Designing a minibinder for an ACT domain-containing protein

The target is an ACT domain-containing protein from the Bacteroidota/Chlorobiota group.

Target sequence: MAKTKRVTYFKTRVEDRPGALLALAQDLKSKELGLIALKGVSQGGHGEILVVAKNADKLREHWNAAGILAEEGTAFLISGTDKTGALVKSLEALKEAGVNIVAIEAVAAGEKFGTVVWVDPADIEKTAQALRVK

Starting binder: DDDDDFDFNIIILNFRASPKNVDSFFEDAKEVISEFLDDNPEPLEVIIKLSPEGKPGKTFEKRFKVKNKEEFEKDFKEFFKEFMKEFFKDDN

Co-folded model of the target and the binder:
Amino acid sequence: MAKTKRVTYFKTRVEDRPGALLALAQDLKSKELGLIALKGVSQGGHGEILVVAKNADKLREHWNAAGILAEEGTAFLISGTDKTGALVKSLEALKEAGVNIVAIEAVAAGEKFGTVVWVDPADIEKTAQALRVK
Amino acid sequence: DDDDDFDFNIIILNFRASPKNVDSFFEDAKEVISEFLDDNPEPLEVIIKLSPEGKPGKTFEKRFKVKNKEEFEKDFKEFFKEFMKEFFKDDN
Repeated sequence: MAKTKRVTYFKTRVEDRPGALLALAQDLKSKELGLIALKGVSQGGHGEILVVAKNADKLREHWNAAGILAEEGTAFLISGTDKTGALVKSLEALKEAGVNIVAIEAVAAGEKFGTVVWVDPADIEKTAQALRVK
Repeated sequence: DDDDDFDFNIIILNFRASPKNVDSFFEDAKEVISEFLDDNPEPLEVIIKLSPEGKPGKTFEKRFKVKNKEEFEKDFKEFFKEFMKEFFKDDN
């Protein structure tokens, strides 16, 4: 079966300009936060940067102190190996539980996969139960 | 109880591309991924999604399985050239 974990995501907003993503990535690297996922989205003349870090408390403190923490929430990290269809089984469990998936980003590296799933905030506990997460 | 052993890093870049900004984006993305490779010996997967400006509904996506910087830069450059040919060469 896939392993599933609650993760905390954080959003900041940046001007949509060259170098903004690089500067943020360099800052996150310098704080040694254990970056799990970085998602940059550009639209409408501004950008959003979403980060999932292993050390969520440290990232929260850093972005609060810097005055750039625009949003924080819960997502789920599903990980395992592609060989077993473990991701599909997890997604079927969410469908059966009636969870509304807001966004999903799945990647594979070698034999491993990692998928971040965002759900409606009202469905967070239902998602945790369906995926057998504490 | 292996939750702390997860070493997987994911980089997803969704970018609205135009001839004015795409070279800068290419260089920024290359440097970001280079920074990750220096600190993360585990395999890194990068998803690049380019949405050409002025062509709604069109997305050019590639998934990179990054094991070394030189192969990534080569593959990313090829992807960039292909994108430019597909979406911006037709401006006669």

Every structure and binding effect described here is computed rather than measured.

Step 1. Problem: What does S24I, in the binder's first helix, do to the starting design? Solution: Predicted binding is unchanged. Serine and isoleucine both rest against P18 in a target loop, so the larger, greasier side chain finds no new partner. Elsewhere, binder E45 stops packing against target A108. The starting design remains the baseline, the best design so far.

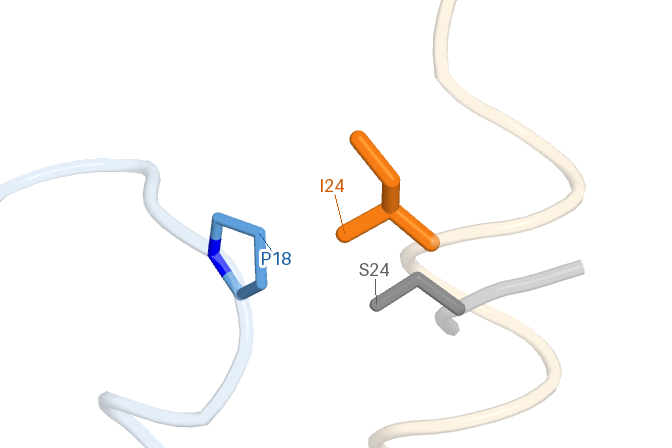
S24I beside target P18, with the old side chain in gray, the new one in orange and the target in blue. The close-ups each come from a single predicted structure, whose polar contacts are dashed; a bond that most other predictions lack is treated as absent in the text.

Step 2. Problem: What happens when I12E in the binder's first strand joins F36V in its first helix? Solution: The pair is about as likely to bind as the baseline, by the model, and is dropped. I12 makes backbone hydrogen bonds with target L38 and G40 and lies against K39 and E105, while binder F36 touches target L35. The variant cannot be placed reliably, so contacts do not explain the tie.

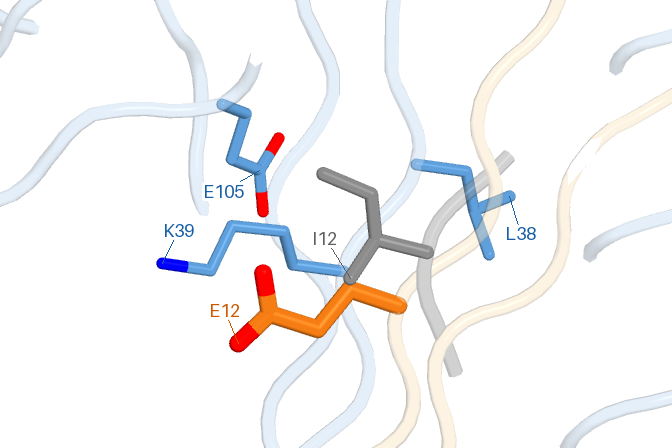
I12E with target L38, K39 and E105.

Step 3. Problem: How does the binder fare with D28E in its first helix and R63A in its third strand? Solution: Predicted binding is improved, and both enter the baseline. D28 hydrogen-bonds to the backbone of target G19, whereas E28 reaches that of G19, A20, L21 and L22. A target helix begins here, and its exposed amides should suit a carboxylate. R63A gives up a hydrogen bond to target A106. Nearby, binder F36 gains target A25, and binder S24 leaves target P18. Helix capping is a plausible cause, but neither substitution is tested alone.

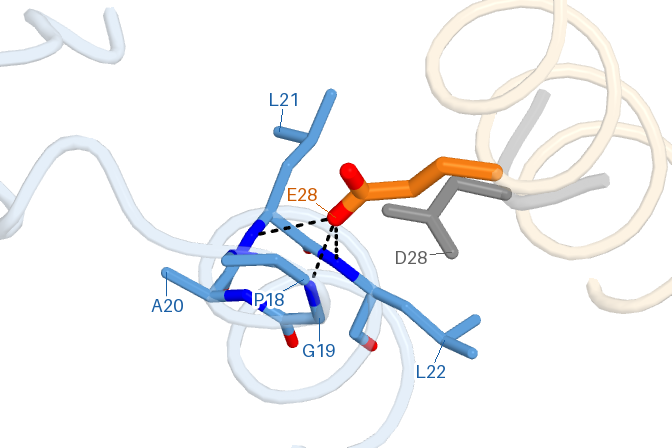
D28E with target P18, G19, A20, L21 and L22.

Step 4. Problem: What follows from D3S in the binder's opening loop and L13Q in its first strand? Solution: The model finds no clear change in binding, so the baseline stays. Either residue at position 3 only grazes target K5. L13 brushes target L21 and G40, while Q13 forms backbone hydrogen bonds with G40 and S42 in a shifted pose. Binder I10 loses its bonds to target I36 and L38, so the strand seems to trade one pairing for another.

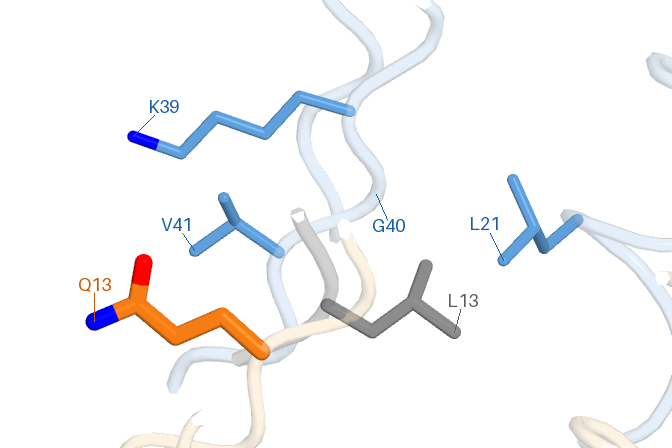
L13Q with target L21, K39, G40 and V41.

Step 5. Problem: What if the binder takes I12L and F36M, keeping both positions hydrophobic? Solution: The pair is predicted to impair binding and is discarded. In the baseline, I12 sits along the target strand at K39, and F36 meets target A25, K29 and L35. Side-chain shape may matter here, but the variant's placement is too uncertain to show how, and neither substitution can be singled out.

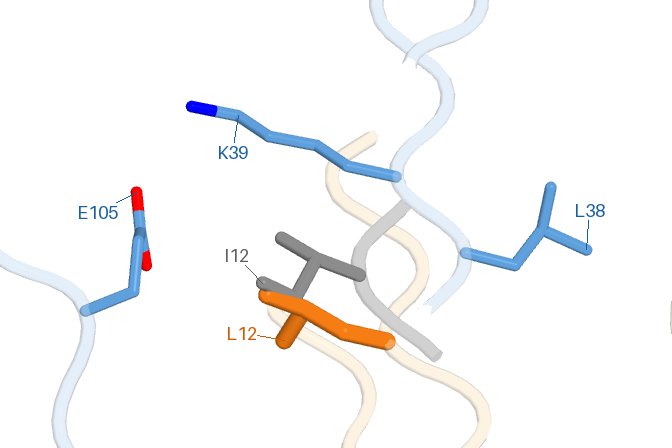
I12L with target L38, K39 and E105.

Step 6. Problem: How does F6M in the binder's opening loop affect the complex? Solution: Predicted stability is about the same, and F6 stays. Methionine keeps the ring's contacts with target K5, L77 and S79 but loses K3. A flexible hydrophobic chain apparently covers this patch about as well as an aromatic one.

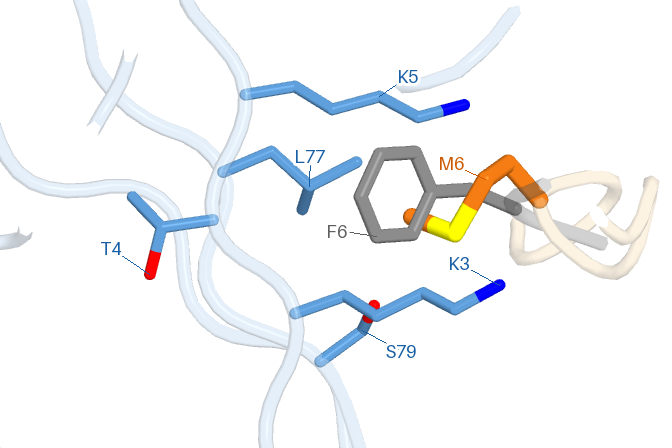
F6M with target K3, T4, K5, L77 and S79.

Step 7. Problem: What is the effect of N9V in the binder's first strand? Solution: It is predicted to stabilize the complex and joins the baseline. Asparagine hardly reaches target L35 and I36, while valine settles against L35, and binder F6 gains contact with target I36. Valine probably helps by offering a nonpolar surface to nonpolar neighbors, and its branched side chain also favors a strand conformation.

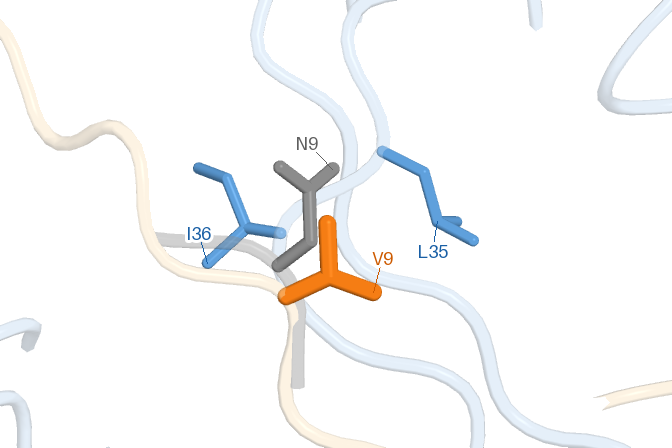
N9V with target L35 and I36.

Step 8. Problem: What comes of adding a hydroxyl to the binder through F6Y? Solution: Predicted binding holds steady, as does the baseline. Tyrosine retains target I36, L77 and G114, loses S79, and makes a backbone hydrogen bond to K54. As with methionine, preserving hydrophobic bulk seems to be enough.

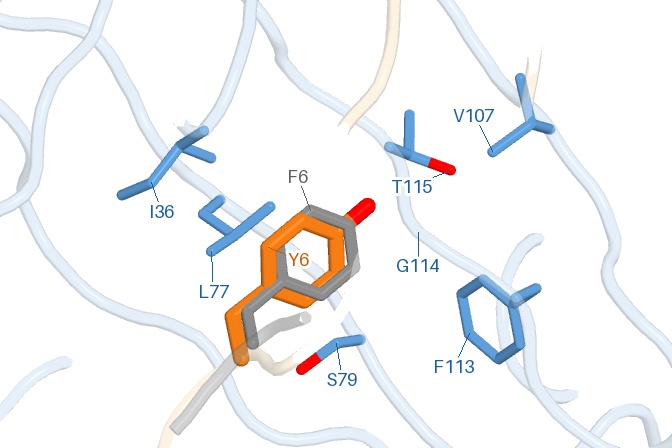
F6Y with target residues including I36, L77, S79 and G114.

Step 9. Problem: What does E45L do in the binder's second strand? Solution: This design is more likely to bind, by the model, and becomes the baseline. Glutamate touches only target V107, whereas leucine also reaches K112 and F113. Neighboring contacts rearrange, with binder I10 exchanging target V107 for G114. The target's valine, phenylalanine and lysine stem make a largely nonpolar surface, which likely suits leucine better than a charged group.

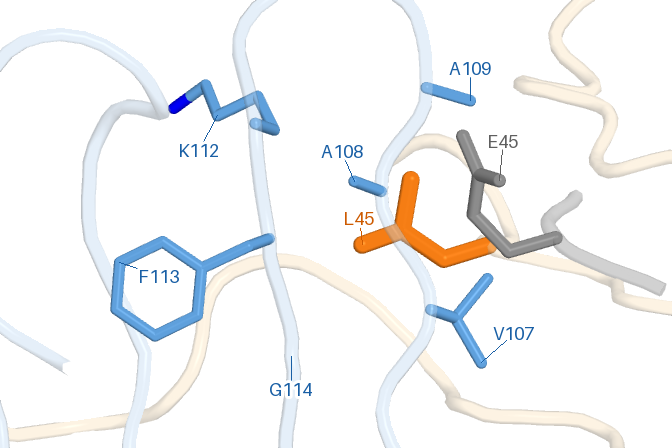
E45L with target residues including V107, K112 and F113.

Step 10. Problem: How does the binder respond to I12E on its own? Solution: Predicted binding is reduced, so I12 stays. Glutamate preserves the backbone bonds to target L38 and G40 and still lies against K39 and E105. However, it brings a negative charge close to target E105, and repulsion is the likely cost. The tie in step 2 involves another baseline, a second substitution and an uncertain structure, so it says little about this charge.

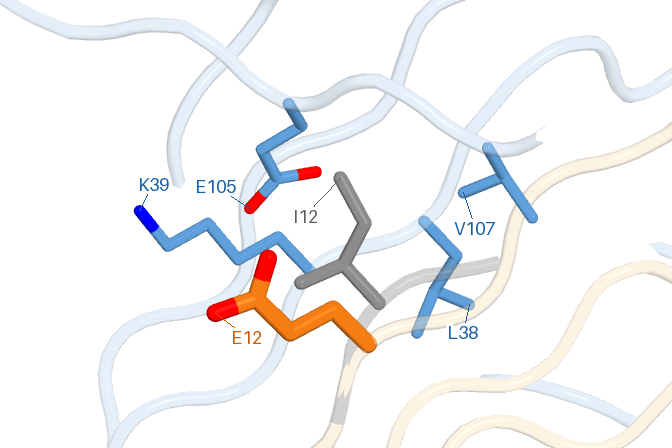
I12E with target L38, K39, E105 and V107.

Step 11. Problem: What happens with N21Y, in the loop before the binder's first helix? Solution: The substitution is predicted to be neutral and is not kept. Asparagine has no lasting contact with the target, and tyrosine merely skims target D16. The position may be too peripheral for a larger side chain to matter.

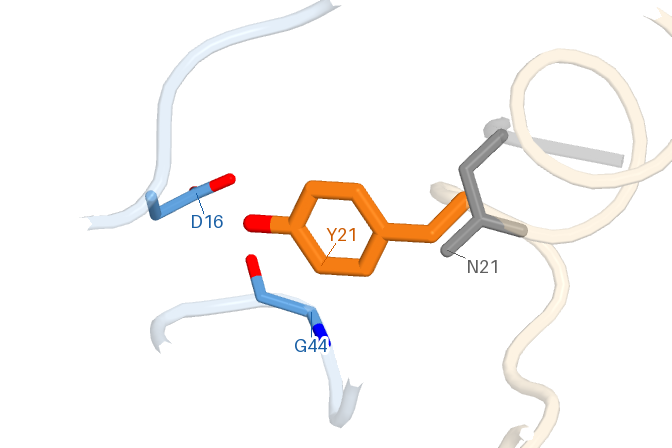
N21Y with target D16 and G44.

Step 12. Problem: What do N14Q in the binder's first strand and K65Y in its third do together? Solution: They are predicted to improve binding, and both carry forward. Q14 repeats asparagine's backbone bonds to target G40 and S42 and its contact with V41. K65 touches target A109, while Y65 spreads across A109, G110 and K112. Binder V9 also gains target I36, and binder E42 forms a salt bridge with target K54. The ring's wider coverage of the target loop could explain the gain, though the two substitutions are not separated.

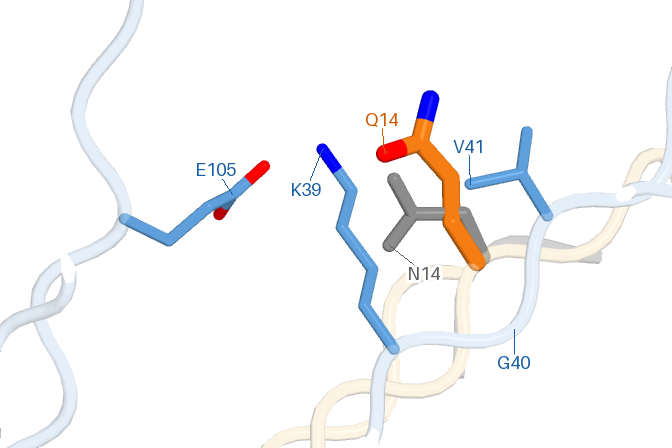
N14Q with target K39, G40, V41 and E105.

Step 13. Problem: How does E35T in the binder's first helix play out? Solution: Predicted binding is essentially unchanged, and the baseline keeps E35. Glutamate touches target Q26 and forms a salt bridge with K29, while threonine simply rests against K29. Binder F6 also loses target S79. The salt bridge appears dispensable, as surface charge pairs often are.

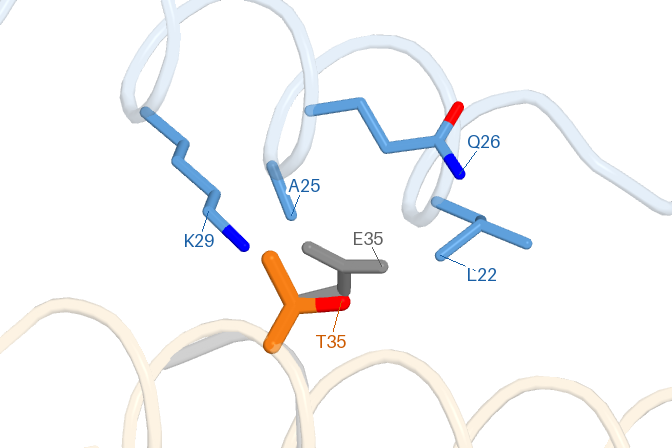
E35T with target L22, A25, Q26 and K29.

Step 14. Problem: What results from pairing F36L in the binder's first helix with E42Y in the following loop? Solution: The complex is predicted to be about as stable as before, and neither is adopted. Leucine keeps phenylalanine's contacts with target A25 and L35 but misses L38. Y42 gives up the salt bridge to target K54 and finds no regular partner. These losses seem affordable, at least in combination.

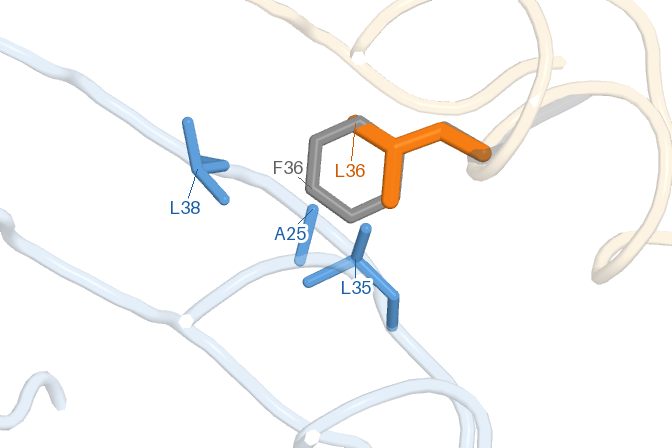
F36L with target A25, L35 and L38.

Step 15. Problem: What does F8Y change in the binder's opening loop? Solution: By the model, binding is about equally likely, so F8 remains. Tyrosine stays against target S79, K112 and F113, loses G114, and adds hydrogen bonds to the backbone of G80 and F113. Those bonds may only repay the cost of taking a hydroxyl out of water.

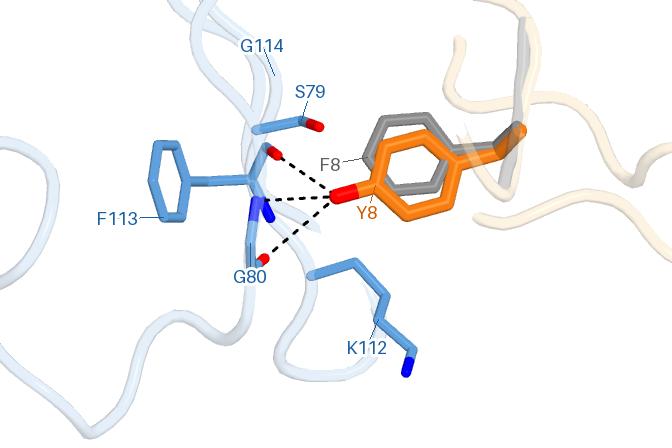
F8Y with target S79, G80, K112, F113 and G114.

Step 16. Problem: How does I12E fare in a binder that now carries Q14 and Y65? Solution: It is predicted to destabilize the complex, and the baseline stands. The backbone bonds to target L38 and G40 and the contact with K39 survive. Glutamate loses isoleucine's packing against target E105 while leaving its charge nearby, which again suggests repulsion.

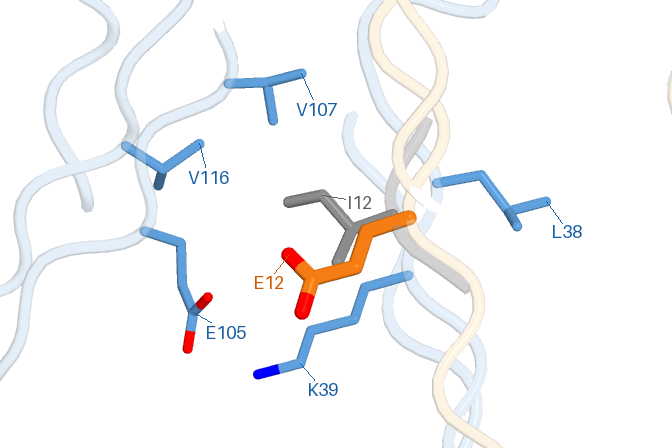
I12E with target L38, K39, E105, V107 and V116.

The best design comes from step 12 and carries N9V, N14Q, D28E, E45L, R63A and K65Y. Its predicted binding is greatly improved over the start, and its interface is modelled with confidence.

Final binder: DDDDDFDFVIIILQFRASPKNVDSFFEEAKEVISEFLDDNPEPLLVIIKLSPEGKPGKTFEKAFYVKNKEEFEKDFKEFFKEFMKEFFKDDN

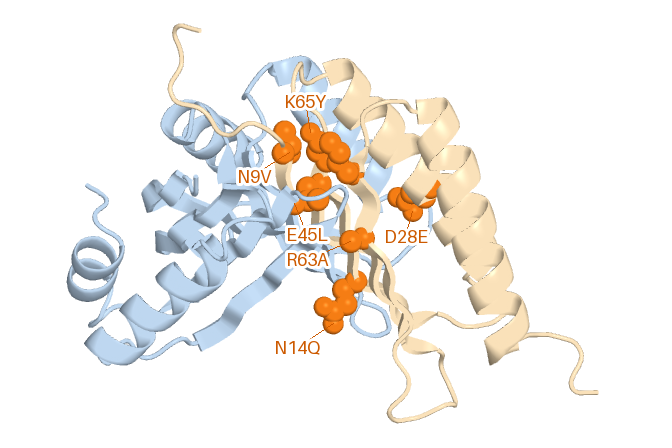
The final complex, with the target in pale blue, the binder in pale orange and side chains that differ from the start as orange spheres.

The predictions favor a binder that pairs a strand with the target's sheet, using the backbone at positions 10, 12 and 14 to meet target I36, L38, G40 and S42. Around that pairing, the clearest gains come from hydrophobic side chains: valine at binder position 9 against target L35, and leucine at position 45 against target V107 and F113. Glutamate at position 28, capping the target helix, and tyrosine at position 65, covering the target's A109 loop, also look favorable, though each arrives with a second substitution.

Binder positions 6, 8 and 36 supply bulky, mostly nonpolar contacts and accept some similar replacements, while the changes tried at 21, 24 and 35 make little predicted difference. Position 12 is best left as isoleucine, and the main thing to avoid is a negative charge there, beside target E105.